Side-chain chemistry at an antibody interface with a YdaS family protein

The site on this YdaS family helix-turn-helix protein from Comamonadaceae posed a mixed chemical problem. Lysines and arginines lay among asparagines, acids and aromatic rings, and any polar group buried by a binder would need a partner to replace the water it lost.

The target sequence was: MNLKNYLFTKDKQGRIDFAASCGTTLGHLTNVANGYRAASVELAVLIEQQSGGEVTRQELFPDRYARMWPELGLGVPVSNHIS

The starting antibody Fv was: VH: QVQLPESGPRLVKPSETLSLTCSVSGESVSNEYGFWTWIRQHPGKGLEWIGNIDGEGDTDYSPSLKTRLTISIDTSKNQFYLRLNSATAADTAVYYCARYREDDDDDSGSSTMKAVWGQGTTVTVSS VL: DIVMTQSPLSLPVTPGEPASISCRSSQSLDFGSAGSKLDWYLQKPGQSPQLLIYLASNRYSGVPDRFSGSGSGTYFTLKISRVEAEDVGVYYCMQLRQGLSTFGQGTKVEIK

The predicted pose of the binder on its target:
């Protein structure tokens, strides 16, 4: 579920409380949801946790999540070139 | 209706600071959906983004102007400002302030785009 | 920083004919499943810019339905199905992904 759709499953107080549970403000979170700010890596993890997995790190970083979290990269093996 | 008249000196001497004010009416500058923008247009040229400030006071600056640029907000006057230090003739332009961002309806969750521009003010940097 | 490249830069048109303007970005403008942060503006002679299309394809309030936007990722198109004399001016695409904005060079549309 994208972040904006998730936030609007809640009333305004619920959105404020969710933002606080992620360690941020509703204003910042709304800017992230509408694409005017990037979420930090830490914020993305908290959004996933506090949403019970409804908003995933993959949704928040569609292009970069596999590099940031290799365990999410669909099981592509990391080449082991230790010399 | 949101309105965004620009104001400030029309003539700036080289090396001095270019300072402009955008006076906001029709909504609070500290609005949680506020996204307050400066744009300029050089004579005969295209549009150039300068920077943004949001209702919480967080800024984004054009990389080419960042070292000379300050954008600030004054909630008591309902205004936001442009300061561009060390002005040169290359800063001669029409300067616009703008507000463009979605407002989200708290009840329906529907988004309404709001795109409002000032009329522009010409600033000349000349001896 | 994201570079925006418009084509063509000059577009002479005959009223009643279709017109098309393209915009290419150096990086993807998509942000998850929520869309692409790409807007289209028209600056009519002597006027401030006005928004036509936001999020690549949404017409702004009051914009005639002869204007349409499409595209995603790095390539976007603005189309005018039947150009009218009032459509003359300079068209700009603008990206605003994650707070930093960039305009394209502009496409001057004029009656030939």
């Amino acid at each position: 579920m994208n972040l904006k759709n998730y936030l609007f499953t809640k009333d305004k107080q619920g959105r404020i409380d969710f933002a606080a549970s992620c360690g941020t403000t509703l204003g910042h979170l709304t800017n992230v949801a509408n694409g005017y700010r990037a979420a930090s890596v830490e914020l993305a993890v908290l959004i996933e946790q506090q949403s019970g997995g409804e908003v995933t790190r993959q949704e928040l970083f569609p292009d970069r999540y596999a590099r940031m979290w290799p365990e999410l990269g669909l099981g592509v093996p990391v080449s082991n070139h230790i010399s | 209706q949101v309105q965004l008249p620009e104001s400030g000196p029309r003539l700036v001497k080289p090396s001095e600071t270019l300072s402009l004010t955008c006076s906001v009416s029709g909504e609070s500058v500290s609005n949680e959906y506020g996204f307050w923008t400066w744009i300029r247009q050089h004579p005969g040229k295209g549009l150039e983004w300068i920077g943004n400030i949001d209702g919480e006071g967080d800024t984004d600056y054009s990389p080419s102007l960042k070292t000379r640029l300050t954008i600030s907000i004054d909630t008591s006057k309902n205004q936001f400002y442009l300061r561009l230090n060390s002005a040169t003739a290359a800063d001669t332009a029409v300067y616009y302030c703008a507000r463009y961002r979605e407002d989200d309806d708290d009840d329906s969750g529907s988004s309404t785009m709001k795109a409002v521009w000032g009329q522009g003010t010409t600033v000349t940097v000349s001896s | 920083d994201i570079v925006m490249t418009q084509s063509p830069l000059s577009l002479p048109v005959t009223p009643g004919e279709p017109a098309s303007i393209s915009c290419r970005s150096s990086q993807s403008l998509d942000f998850g499943s929520a869309g692409s942060k790409l807007d289209w503006y028209l600056q009519k002679p002597g006027q401030s810019p006005q928004l036509l299309i936001y999020l690549a394809s949404n017409r702004y309030s009051g914009v005639p339905d002869r204007f349409s936007g499409s595209g995603s990722g790095t390539y976007f198109t603005l189309k005018i199905s039947r150009v009218e004399a009032e459509d003359v001016g300079v068209y700009y695409c603008m990206q605003l992904r994650q707070g930093l904005s960039t305009f394209g060079q502009g496409t001057k549309v004029e009656i030939k």

Numbering ran sequentially along each chain, following no antibody scheme; residues marked heavy or light belonged to the binder, and all others to the target. Every structure and effect on binding was a prediction model's estimate, presumably reasonable but never measured. Each trial altered the best design so far, called the baseline.

The first trial made heavy E32S+F35Q in CDR-H1, where the glutamate had formed a salt bridge with target K12 and the phenylalanine had rested against Y36. It scored below the baseline. The serine hydrogen-bonded to the G27 backbone and the glutamine lay against R37, probably a poor exchange for an ion pair and an aromatic contact.

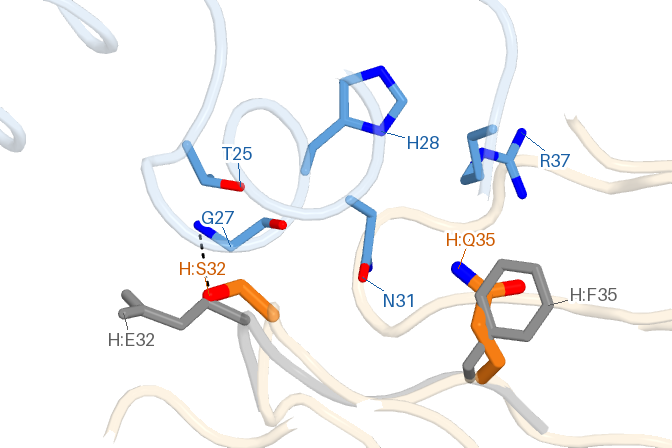
Heavy E32S+F35Q near target G27, N31 and R37, with old side chains gray, new ones orange and target residues blue. The close-ups each come from a single predicted structure, whose polar contacts are dashed; a bond that most other predictions lack is treated as absent in the text.

Trial 2 combined heavy D54R, at a CDR-H2 aspartate paired with target R37, and light L96H, at a CDR-L3 leucine grazing G35 and Y36. By the model, binding became far less likely. No reliable pose emerged, although repulsion between the new arginine and R37 was a plausible cause.

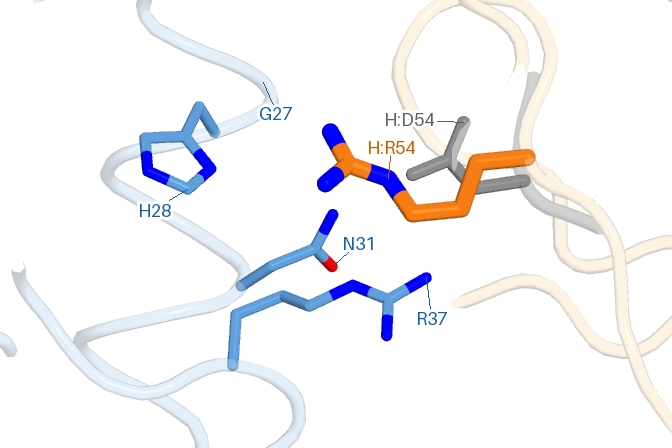
Heavy D54R with target H28, N31 and R37.

Trial 3 made heavy R101L and light D30N. The CDR-H3 arginine had hydrogen-bonded to target N31 and touched Y36, while the CDR-L1 aspartate had no consistent partner. The variant scored below the baseline. Its placement was uncertain, but leucine's inability to keep the hydrogen bond may have contributed.

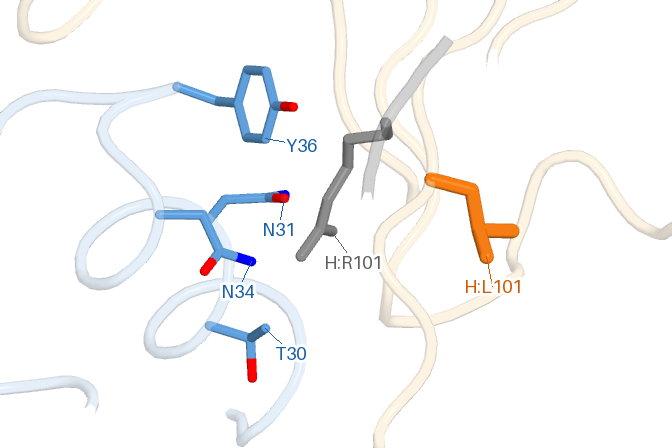
Heavy R101L with target N31, N34 and Y36.

Trial 4 paired heavy R101L with light F31Q, replacing a CDR-L1 ring that had covered target N34 and G35. This scored far below the baseline and gave no dependable pose. The steeper fall than in trial 3 suggested that losing the ring cost more than altering light D30.

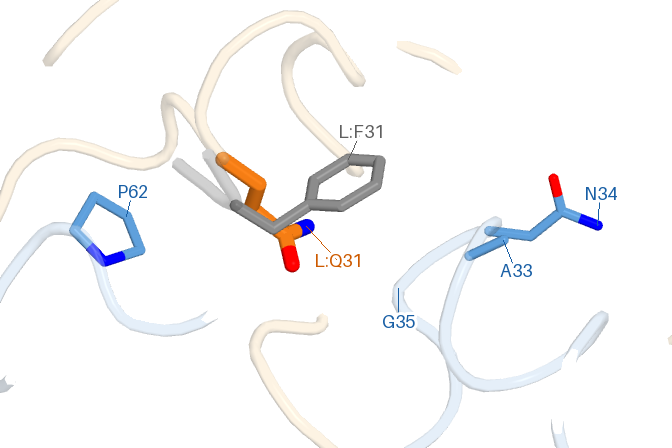
Light F31Q with target N34, G35 and P62.

Trial 5 put heavy D104F+D106Y into CDR-H3. The first aspartate had engaged target K4, F8 and N34, and the second K12 and R15. The model judged the result less likely to bind. Both rings met F8, with the phenylalanine also against K4 and the tyrosine against R15, but this packing apparently could not replace the salt bridges.

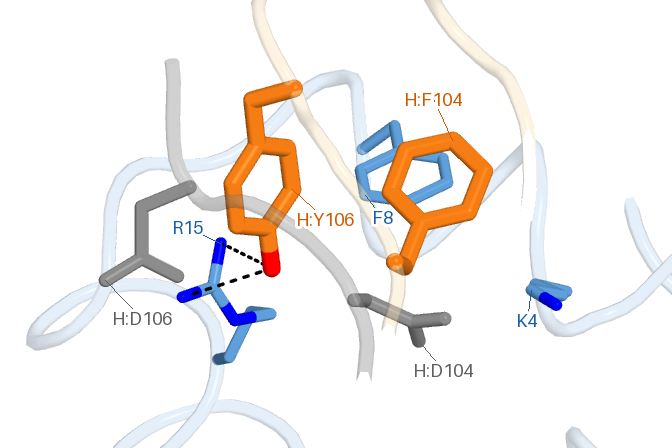
Heavy D104F+D106Y with target K4, F8 and R15.

In trial 6, heavy D58N+D105Q neutralized two aspartates, the first with a backbone hydrogen bond to target R37 and the second brushing F8. The design scored below the baseline. The asparagine merely leaned on R37, the glutamine grazed R15, and heavy D106 lost its bridge to K12. Less negative charge may have suited this basic surface poorly.

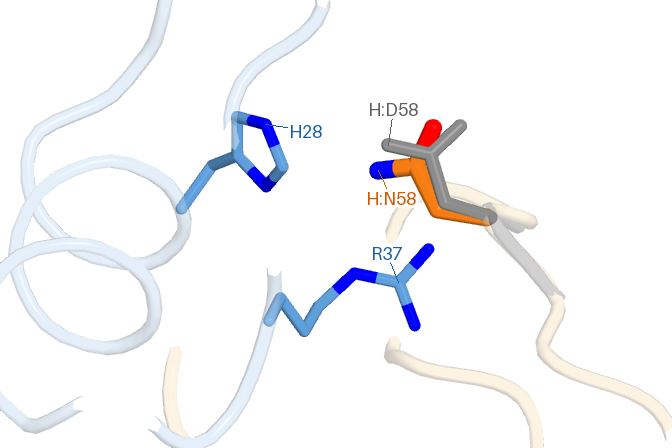
Heavy D58N with target H28 and R37.

Trial 7 made heavy E102M and light G99L. Both original residues had hydrogen-bonded to target Y36, the CDR-L3 glycine from backbone to backbone. The pair scored below the baseline. In a shifted pose, methionine touched T30, N34 and Y36, and leucine touched Y36 without the backbone bond. Bulk at the glycine position may have forced the shift.

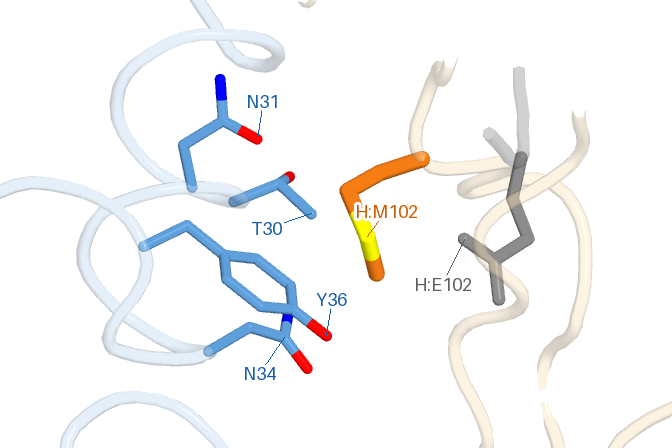
Heavy E102M with target T30, N34 and Y36.

Trial 8 introduced heavy F35T and light G99N, changing a ring set against target Y36 and the glycine bonded to that residue's backbone. The model found binding far less likely and could not settle on a pose. Either substitution might have disturbed the fit around the tyrosine.

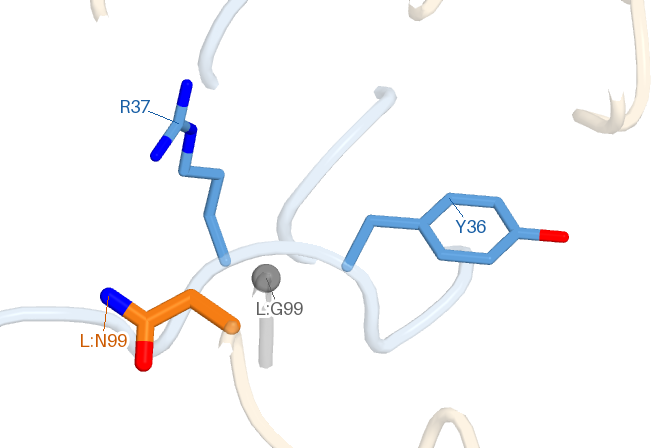
Light G99N with target Y36 and R37.

Trial 9 made heavy E102D and light S33G, whose original residues had hydrogen-bonded to target Y36 and E59, respectively. It scored above the baseline, and both substitutions were carried forward. The aspartate still touched Y36, while the glycine only skimmed N2 and K4. Heavy E32 gave up K12 and, with heavy Y33, settled on G27. Shorter side chains perhaps let the antibody seat better, though neither substitution was tested alone.

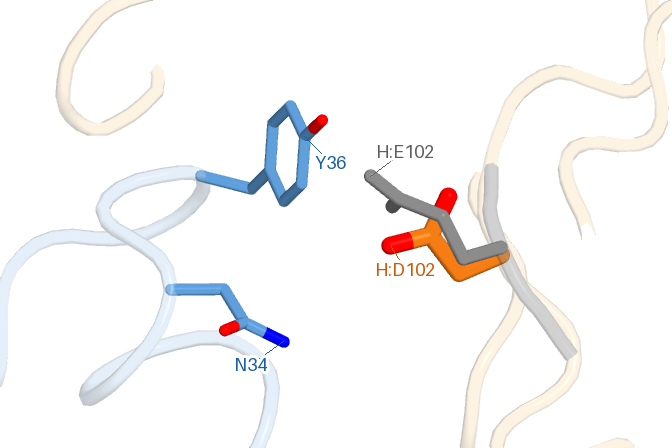
Heavy E102D with target N34 and Y36.

Trial 10 combined heavy E32H and light K37Y. The glutamate had contacted target G27 and N31; the CDR-L1 lysine had bonded to the N34 backbone and lain along G35 and Y36. The variant scored far below the new baseline. No trustworthy pose was obtained, but a rigid ring might not have fitted the lysine's slender space.

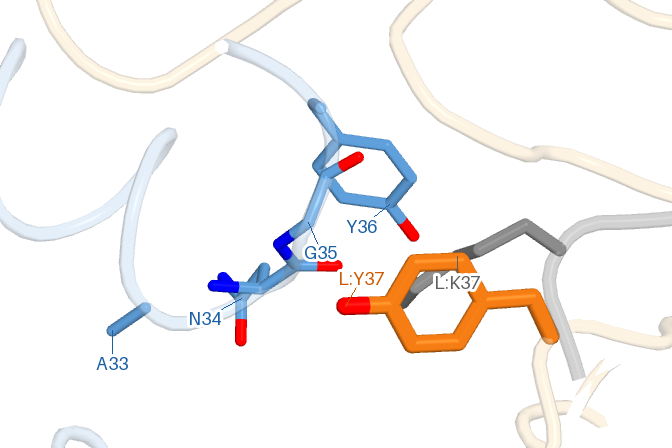
Light K37Y with target N34, G35 and Y36.

Trial 11 made light F31Y+G32F, where the phenylalanine had touched target G35 and P62 and the glycine had brushed N2, K4 and A33. It was far less likely to bind, by the model. Tyrosine bonded to the V32 backbone and covered N34 and G35, the new phenylalanine took over P62, and light Q98 lost its bond to L60. These contacts did not readily explain so large a fall.

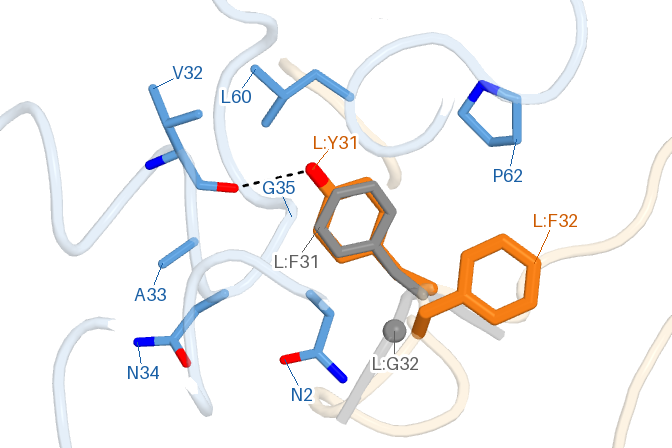
Light F31Y+G32F with target V32, N34, G35 and P62.

In trial 12, light G33S+Q98Y replaced the glycine near target N2 and K4 and a CDR-L3 glutamine that had touched A38 and bonded to the G35 and L60 backbones. It scored far below the baseline. Serine bonded to N2 and E59, and tyrosine kept G35 and A38 but not L60. That loss, along with the heavy chain's lost contacts with G27, may have outweighed the new bonds.

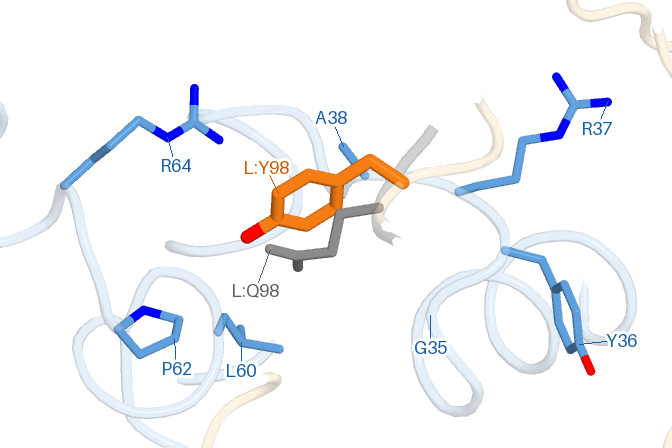
Light Q98Y with target G35, A38 and L60.

Trial 13, light L96M+Q98T, changed the same glutamine and a leucine now resting on target Y36. This too scored far below the baseline, with no reliable structure. Threonine was perhaps too short to reach L60, although the methionine could have shared the blame.

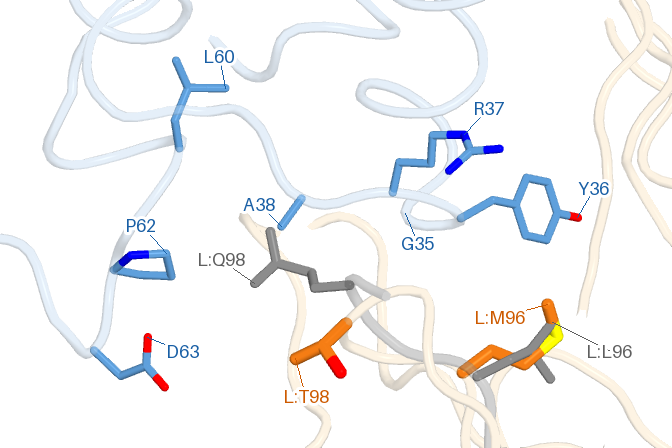
Light L96M+Q98T with target Y36, A38 and L60.

Trial 14 made heavy D102E and light L96I, at two residues lying against target Y36. The model rated it less likely to bind. Both replacements kept that contact and the glutamate regained its hydrogen bond, but light F31 left P62 and light A34 left N34. The bond apparently did not compensate for looser packing nearby.

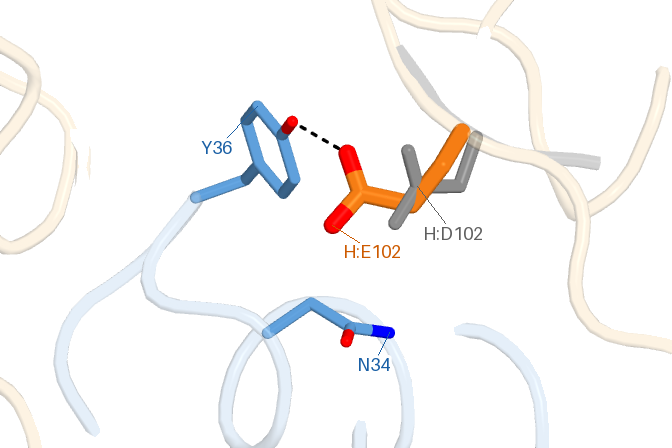
Heavy D102E with target N34 and Y36.

Trial 15 introduced light G33Y+A34L, where glycine had skimmed target N2 and K4 and alanine had touched N34. It scored below the baseline. Tyrosine pressed against N2 and K4 and bonded to the A33 backbone, and leucine stayed on N34. Heavy E32 and heavy Y33 again lost G27, suggesting that bulk in CDR-L1 unseated CDR-H1.

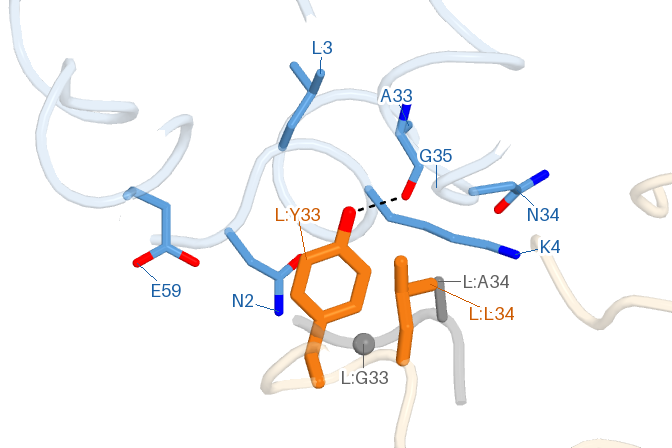
Light G33Y+A34L with target N2, K4, A33 and N34.

Trial 16 made heavy D102I+D107Q, replacing one aspartate against target Y36 and another salt-bridged to R15. The design scored above the baseline, and both substitutions were kept. Isoleucine remained on Y36 and glutamine grazed F8, while heavy D106 gained bridges to K12 and R15 and heavy S111 bonded to K4. A nonpolar neighbor may have suited the tyrosine ring while the adjacent acid took over R15, but the two effects were not separated.

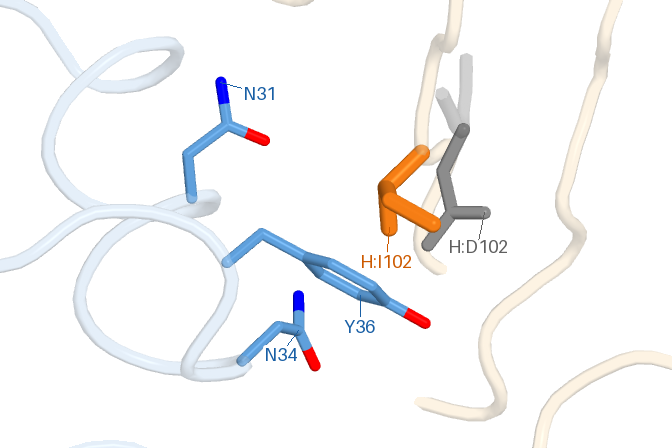
Heavy D102I with target N31, N34 and Y36.

This was the best design overall, carrying heavy E102I+D107Q and light S33G relative to the start. It scored far above the starting antibody, and its interface was predicted with moderate confidence.

Its sequence was: VH: QVQLPESGPRLVKPSETLSLTCSVSGESVSNEYGFWTWIRQHPGKGLEWIGNIDGEGDTDYSPSLKTRLTISIDTSKNQFYLRLNSATAADTAVYYCARYRIDDDDQSGSSTMKAVWGQGTTVTVSS VL: DIVMTQSPLSLPVTPGEPASISCRSSQSLDFGGAGSKLDWYLQKPGQSPQLLIYLASNRYSGVPDRFSGSGSGTYFTLKISRVEAEDVGVYYCMQLRQGLSTFGQGTKVEIK

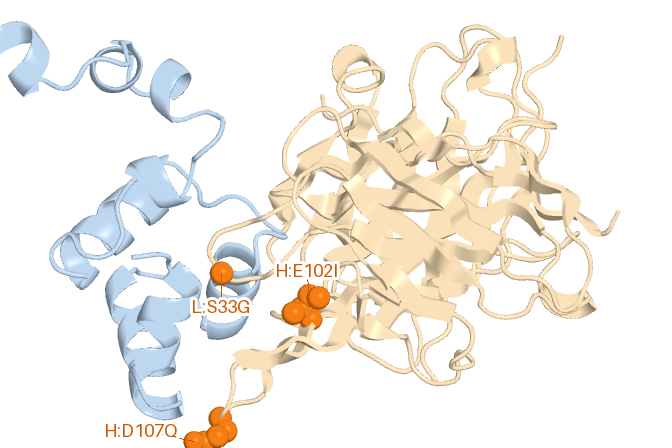
The final complex, with the target pale blue, the binder pale orange and side chains that differ from the start as orange spheres.

The predictions favored a close fit around target N34, G35 and Y36. This came from phenylalanines at heavy 35 and light 31, nonpolar heavy I102, heavy M113 and light L96, and hydrogen bonds to the target backbone from light K37, light Q98 and light G99. Around that center they favored acids facing basic residues: heavy D54 and heavy D60 at R37, heavy D104 at K4, and heavy D106 at K12 and R15. Glycine at light 33 accompanied a fit that brought CDR-H1 onto G27.

The changes to avoid, by the model, were reversing the charge at heavy 54, neutralizing heavy 58, 104 or 106, putting leucine at heavy 101, adding bulky rings to CDR-L1, and replacing light Q98 or light G99. Not every polar contact was needed, since the hydrogen bond at heavy 102 and the salt bridge at heavy 107 were both absent from the best design. Because all substitutions came in pairs, each preference at a single position remained an inference.